The target is a DUF4265 domain-containing protein: MTPPAHAWVALEQDEDGYPPFEAERLDVEVRHDGACTVLAVPVFTSGIAVDDIVSVVQVEDDDRWWVTGVLLASGRGTARIAPLGSTTTAQVVAELAAHGCVATATEHGLVTADLPADVDGAALAELLDTGSASGRWQFDLGVEPG

The starting minibinder is: KGVDFIEFNTDPEFLKKEIEKLKRKLKDDYKDEVKNINVEDMDIEELIILLVFLYFLLRQAKKR

Predicted starting complex, target first:
């Protein structure tokens, strides 16, 4: 069993240079063919979900492995949810669990959610959109499930 | 520990300055979330955690 490794995704900044975060590190498992299986829900990265198989490179003078693309999408989705007002991360985790989604309250105060490929997309969208419209959270979908 | 997933400038004065900029940018869209932020006693990890949350909100506000 190979211990967990890390791969980095370069982050896109807007016209003002924001966010000033240059790269996001993802926990991965290195496959025997040199590609990586993603183990973590990204906080900022879009287009990568848990169990995706990604390609990586190591460039000269950099000891980090850099993600260069998704070789095989797992079908899982990702969501990131920022609770607002009196809504707690625990409440968000519980509501997502009721829809079959495994979510984690992160140390950043965000909730990150791994969305099963077979999740009820309409029910999930209604949950998330209703919460946003009522001021309970803001969210984005880094990857749509399915 | 909780912030090992990103790479950026960890100078405390830079971090505090960035938080104050974000508070001003977010005050119209997320007033209740930013109005009570006080960075004076936060350590570097707390500052970075707060920055991640505020940048997420800024990104969402720009989509509107």
């Amino acid at each position: 069993m190979t211990p967990p490794a890390h791969a980095w995704v370069a982050l896109e900044q807007d016209e003002d240079g924001y966010p000033p975060f240059e790269a996001e590190r993802l926990d991965v498992e290195v496959r025997h063919d040199g590609a990586c299986t993603v183990l973590a829900v990204p906080v900022f990265t879009s287009g990568i979900a848990v169990d995706d198989i990604v390609s990586v490179v190591q460039v000269e003078d950099d000891d980090r492995w850099w993600v260069t693309g998704v070789l095989l999408a797992s079908g899982r989705g990702t969501a990131r949810i920022a609770p607002l007002g009196s809504t707690t991360t625990a409440q968000v985790v519980a509501e997502l669990a009721a829809h079959g989604c495994v979510a984690t309250a992160t140390e950043h105060g965000l909730v990150t959610a791994d969305l099963p490929a077979d999740v009820d997309g309409a029910a999930l969208a209604e949950l998330l959109d209703t919460g946003s419209a009522s001021g309970r959270w803001q969210f984005d979908l880094g990857v749509e499930p399915g | 520990k909780g912030v090992d997933f990103i790479e950026f400038n960890t100078d405390p004065e830079f971090l505090k300055k960035e938080i104050e900029k974000l508070k001003r940018k977010l005050k119209d869209d997320y007033k209740d979330e930013v109005k009570n932020i006080n960075v004076e006693d936060m350590d570097i990890e707390e500052l970075i955690i707060l920055l991640v949350f505020l940048y997420f909100l800024l990104r969402q506000a720009k989509k509107r």

Every complex described here is a computed model, and every binding outcome is a prediction drawn from those models, not a measurement.

The first mutant carries F5N. Binder F5 sits in the N-terminal loop, pairing its backbone with target R25 and laying its ring against V43, F44 and H108. The predicted outcome for binding is essentially no change, so the starting design remains the incumbent. N5 keeps the backbone pairing and hydrogen bonds to target H108, which may compensate for the lost ring.

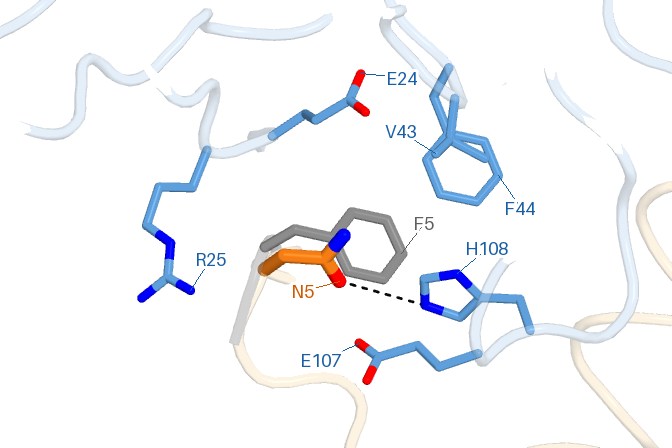
F5N beside target R25, V43, F44 and H108, with the old side chain gray, the new one orange and the target's residues blue. The close-ups each come from a single predicted structure, whose polar contacts are dashed; the text follows the consensus of the predictions, so the two can differ.

At the binder's other end, K62 in helix 2 forms salt bridges with target D14 and D16, while the terminal R64 grazes target Q138. K62S with R64Y is worth a look, because it hardly moves predicted binding. S62 only brushes target D16, and Y64 finds no lasting partner. Those salt bridges probably contribute little, as is common where water competes for the charges. Neither swap is kept.

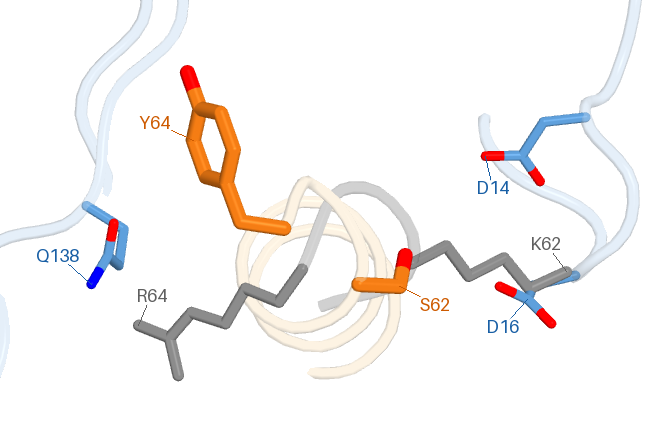
K62S and R64Y, shown with target D14, D16 and Q138.

Y55M and F56K replace neighboring aromatics in helix 2. Binder Y55 rests on target Y18 and P19, and F56 lies among target R80, A82, L110, Q138, F139 and D140. The double substitution sharply reduces predicted affinity. The model cannot place this binder reliably, so there are no new contacts to read. Losing both rings and bringing a charge to a partly nonpolar surface are plausible causes, but they cannot be separated.

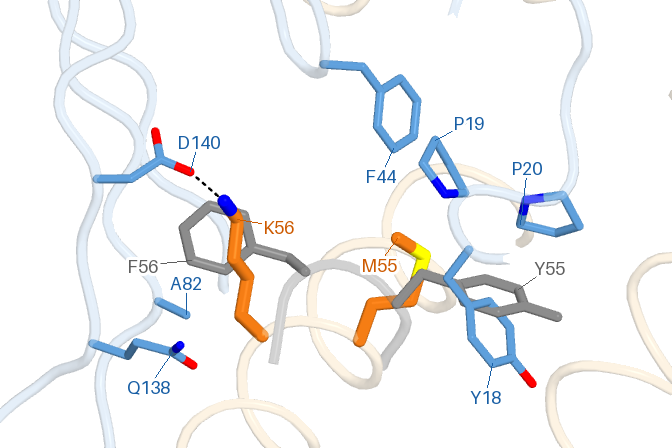
Y55M and F56K, shown with target Y18, P19, F44, A82, Q138 and D140.

Y55I with F56R replaces the same two rings with a branched aliphatic side chain and an arginine. For this mutant, the modelled interface binds worse, and again no dependable pose emerges. Arginine could in principle pair with target D140, but it would also lie near target R80. Taken together, the two mutants suggest that at least one of these aromatics anchors the helix.

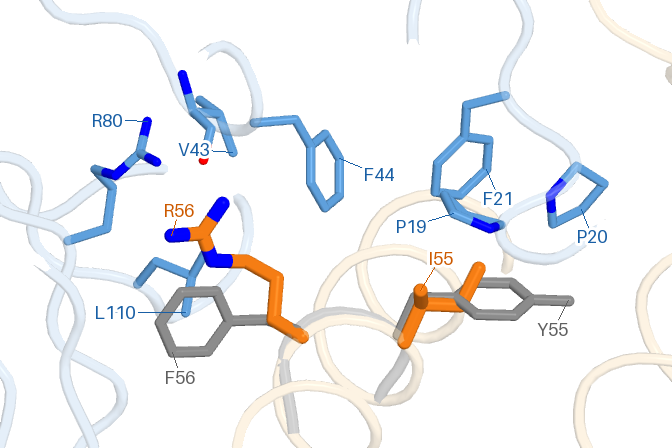
Y55I and F56R laid onto the earlier design's pose, with target P19, F21, F44, R80 and L110.

The swap F8Y adds a hydroxyl to a binder loop ring that leans on target F21. The result for computed binding is about the same, and the incumbent stays. Y8 still meets F21, but the pose shifts: binder E7 settles against target E22 and A23 and leaves W8, while binder Y30 leaves target L84 and Q138. The gains and losses may simply cancel.

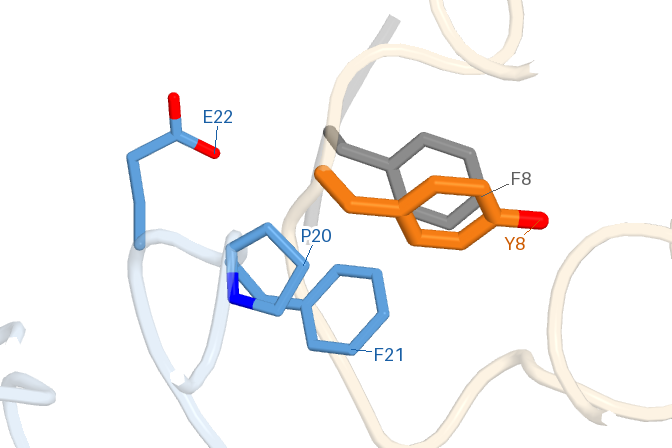
F8Y beside target P20, F21 and E22.

Binder V3, near the start of the loop, has no consistent contact with the target. V3L deserves attention, because it greatly improves predicted binding, and this mutant becomes the incumbent. L3 reaches target H108, and the pose shifts so that binder D4 and F5 make new contacts with target R25, and binder I48 with target F21. Leucine's extra reach probably helps seat the loop, outweighing contacts lost by binder E7 and Y30.

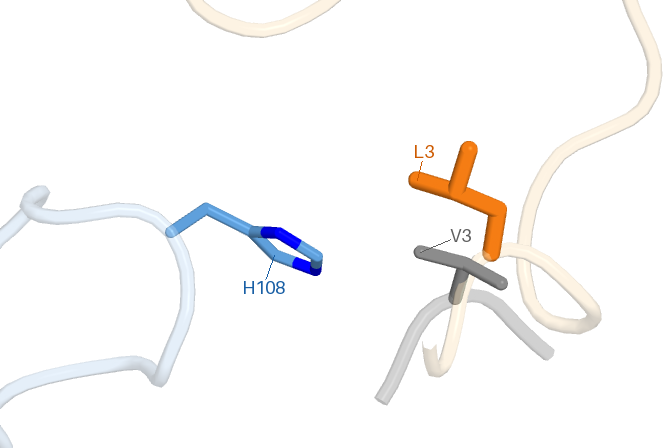
V3L beside target H108.

The next mutant combines L3E with K62F, changing the leucine against target H108 and the lysine that now pairs with target D16. The two substitutions greatly reduce expected affinity. E3 makes a backbone hydrogen bond to target R25 but no longer covers H108, and F62 has no stable contact. Since the binder tolerated losing K62 earlier, the charge at position 3 is the likelier cause, though the phenylalanine could contribute.

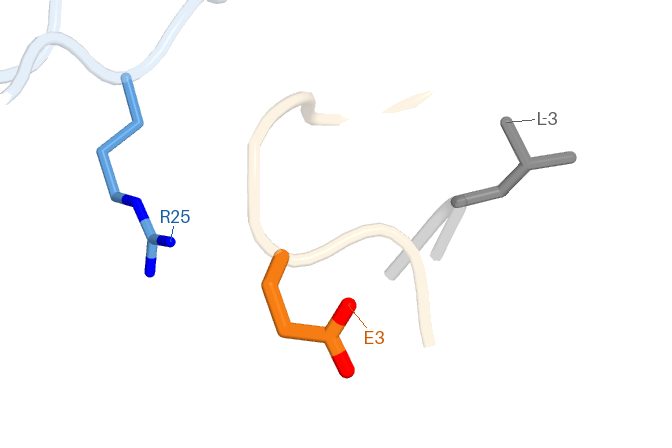
L3E near target R25, with the old binder laid onto the new pose.

F5G removes the side chain that, in the incumbent, lies against target R25, V43 and F44. For the glycine mutant, the interface is predicted to bind far worse. The backbone pairing with R25 survives, but binder D4 loses its hydrogen bond to that residue and binder Y55 lets go of target D16. Asparagine was tolerated here, albeit before V3L, so the trouble may be a floppier loop with no side chain to offer the target.

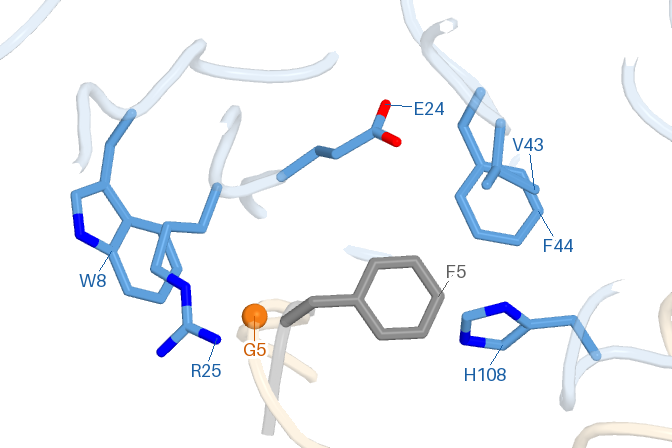
F5G among target W8, E24, R25, V43, F44 and H108.

Q60T shortens a helix 2 residue that hydrogen bonds to target S132 and rests against Q138. The predicted outcome for binding is a decline. T60 only skims target Q138 and F139, and in the shifted pose binder F5, I48 and F53 lose contacts with target R25, F21 and L84, respectively, while others form. Threonine may be too short to keep glutamine's hydrogen bond while offering little nonpolar surface in return.

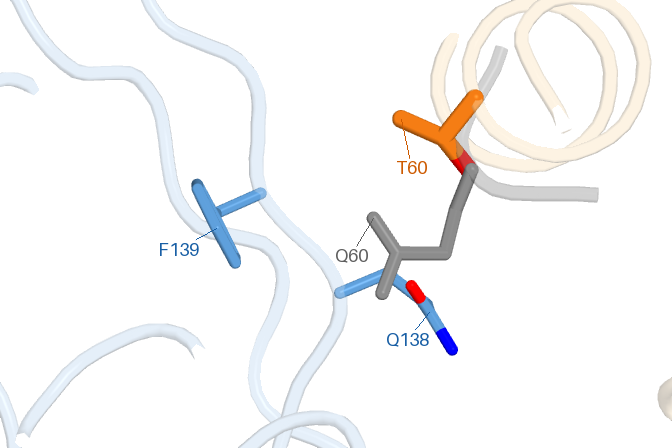
Q60T near target Q138 and F139, with the old binder laid onto the new pose.

Binder F8 touches target F21 from the loop, and binder V52 meets target F21, F44 and L110 from helix 2. F8V with V52I merits a look, because it improves modelled binding, and both swaps join V3L in the incumbent. Each new side chain keeps its predecessor's partners, while binder F56 trades contact with target D140 for L110. A smaller residue in the loop and a larger one on the helix may fit around target F21 better, but neither swap can be credited alone.

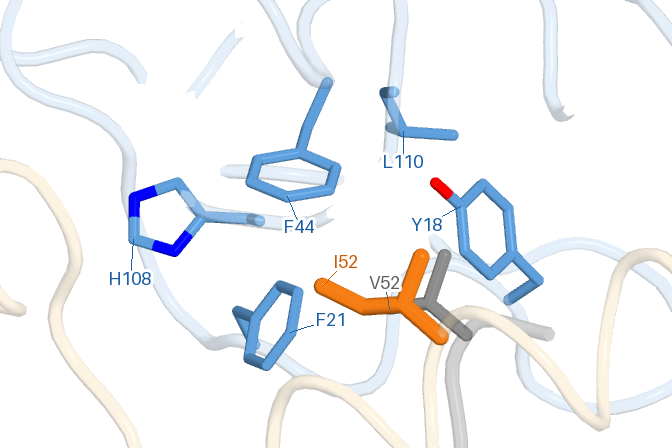
V52I among target Y18, F21, F44, H108 and L110.

E18K reverses the charge of a helix 1 residue that has no regular partner on the target. The substitution reduces predicted affinity. K18 just grazes target P20, and binder F5 gains a contact with target E24, neither of which explains the decline. Altered electrostatics within the lysine-rich helix are one possibility.

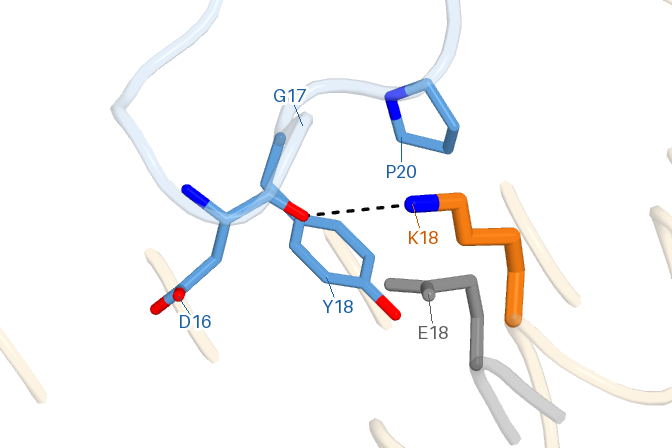
E18K, shown with target D16, G17, Y18 and P20.

G2A and K25Q come together. Binder G2 makes a backbone hydrogen bond to target H108, and K25, in helix 1, lightly touches target D16. For this mutant, the computed interface binds far worse. A2 loses the hydrogen bond and merely brushes H108, Q25 holds no contact, and binder Y55 comes away from target D16. Glycine may allow a backbone shape that alanine disfavors, although losing a positive charge near an acidic target loop could also matter.

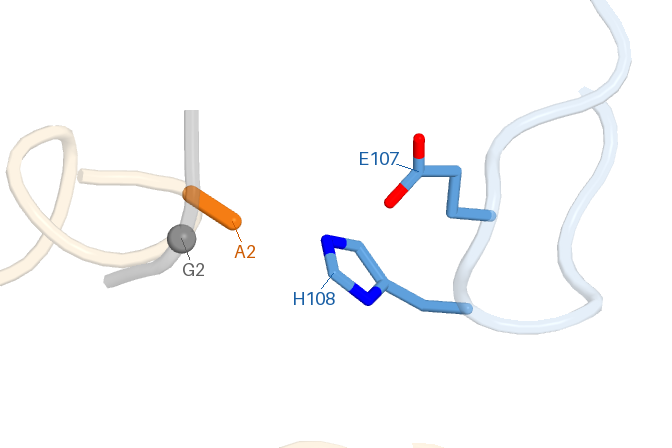
G2A beside target E107 and H108.

E7D trims one methylene from a binder loop residue that lies along target E22 and A23, pairs with their backbone and forms a salt bridge with the target's R64. The outcome for predicted binding is a decline. D7 retains all of those interactions, so the contacts give no clear reason. Perhaps the shorter side chain makes the same salt bridge with poorer geometry.

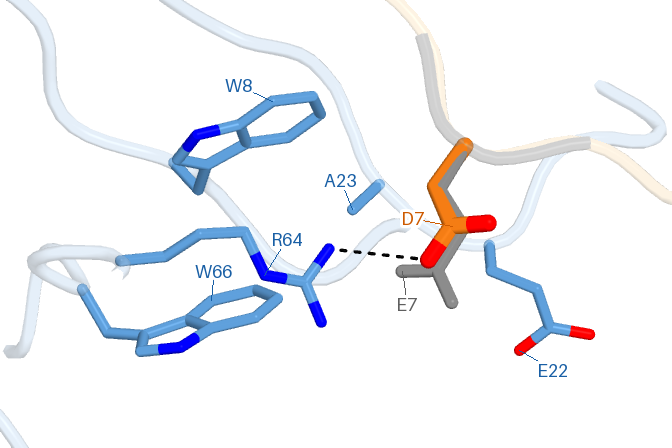
E7D among target W8, E22, A23, R64 and W66.

Binder K21 in helix 1 has no persistent target contact, while binder Q60 now lies against target L84 and Q138 and hydrogen bonds to Q138 and the S132 backbone. K21E with Q60V is worth examining, because it improves predicted binding, and both swaps pass into the incumbent. E21 just reaches target Y18, and V60 stays against Q138. The pose shifts, bringing binder L22 onto target Y18 while binder G2 and D4 lose their backbone hydrogen bonds. Valine's second methyl may suit this spot better than threonine's hydroxyl did, or E21 may stabilize its helix among nearby lysines; the pair leaves that open.

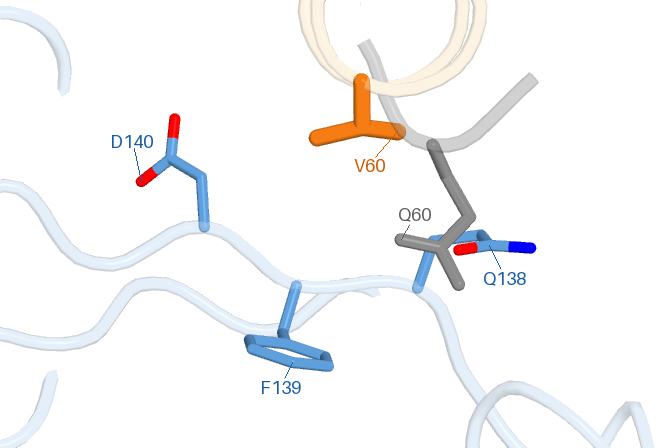
Q60V near target Q138, F139 and D140, with the old binder laid onto the new pose.

L51Q and I52F alter the middle of helix 2, where L51 covers target P20 and F21, and I52 sits against target F21, F44 and H108. Together the substitutions greatly reduce modelled affinity. Q51 scarcely reaches the leucine's partners, while F52 keeps those of the isoleucine. In the loop, binder E7 loses its backbone pairing with target E22, although other contacts appear. A polar amide probably covers this greasy patch poorly, and the bulkier ring may push the loop aside; either could be responsible.

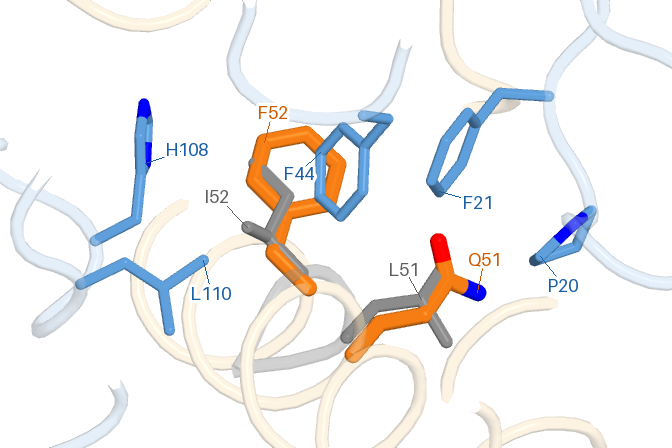
L51Q and I52F among target P20, F21, F44, H108 and L110.

L22F enlarges the helix 1 leucine that leans on target Y18. For this mutant, the interface is expected to bind worse, so the leucine stays. Binder F22 reaches target P20 as well as Y18, and binder K25 gains a hydrogen bond to Y18, but binder R59 loses one to target S46. Accommodating the ring may disturb the seating of helix 2 enough to outweigh the added contacts.

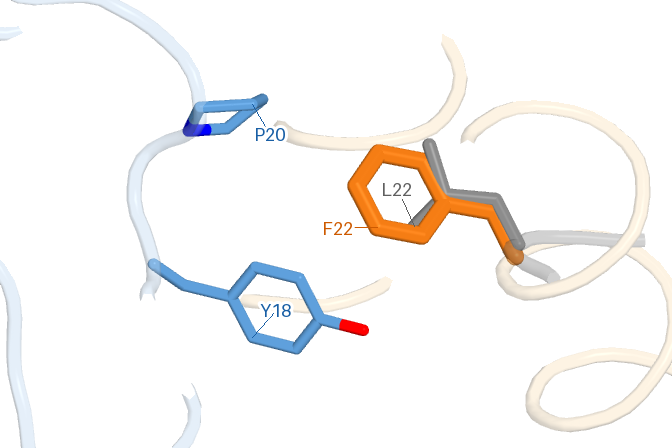
L22F beside target Y18 and P20.

The best design overall carries V3L, F8V, K21E, V52I and Q60V. Its interface is modelled with confidence, and it is predicted to bind far better than the start. Its sequence is: KGLDFIEVNTDPEFLKKEIEELKRKLKDDYKDEVKNINVEDMDIEELIILLIFLYFLLRVAKKR

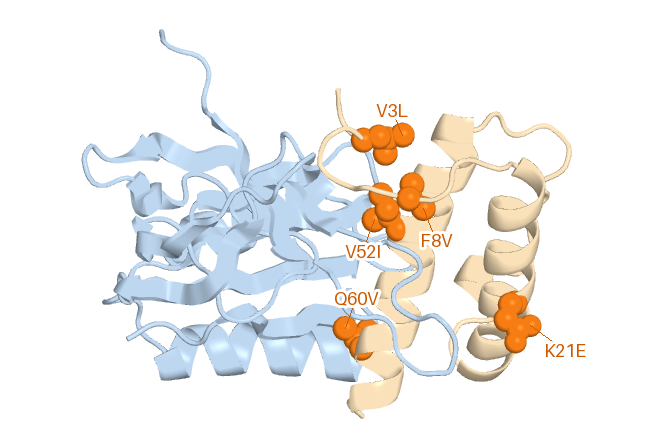
The whole final complex, with the target pale blue, the binder pale orange and the side chains that differ from the start as orange spheres.

The predictions favor a binder that pairs a loop with the backbone of target E22, A23 and R25 and lays a hydrophobic helix face across target F21, F44, H108 and L110. On that helix, they favor aliphatic residues at 51 and 52 and aromatics at 55 and 56, with F53 against target A82 and L110, and R59 and K63 pairing with target D140. Valine at 60 does well in company with glutamate at 21, as does isoleucine at 52 with valine at 8.

In the binder's loop, the models prefer glutamate at 7, a side chain at 5 that can pack or hydrogen bond, and probably glycine at 2. Leucine at 3 gives the largest predicted gain, although its contact with target H108 does not persist in the final model. The predictions argue against glycine at 5, aspartate at 7, lysine at 18, phenylalanine at 22 and threonine at 60. On the evidence of paired swaps only, they also discourage a charge at 3 or 56, and a polar residue at 51 alongside a bulky ring at 52.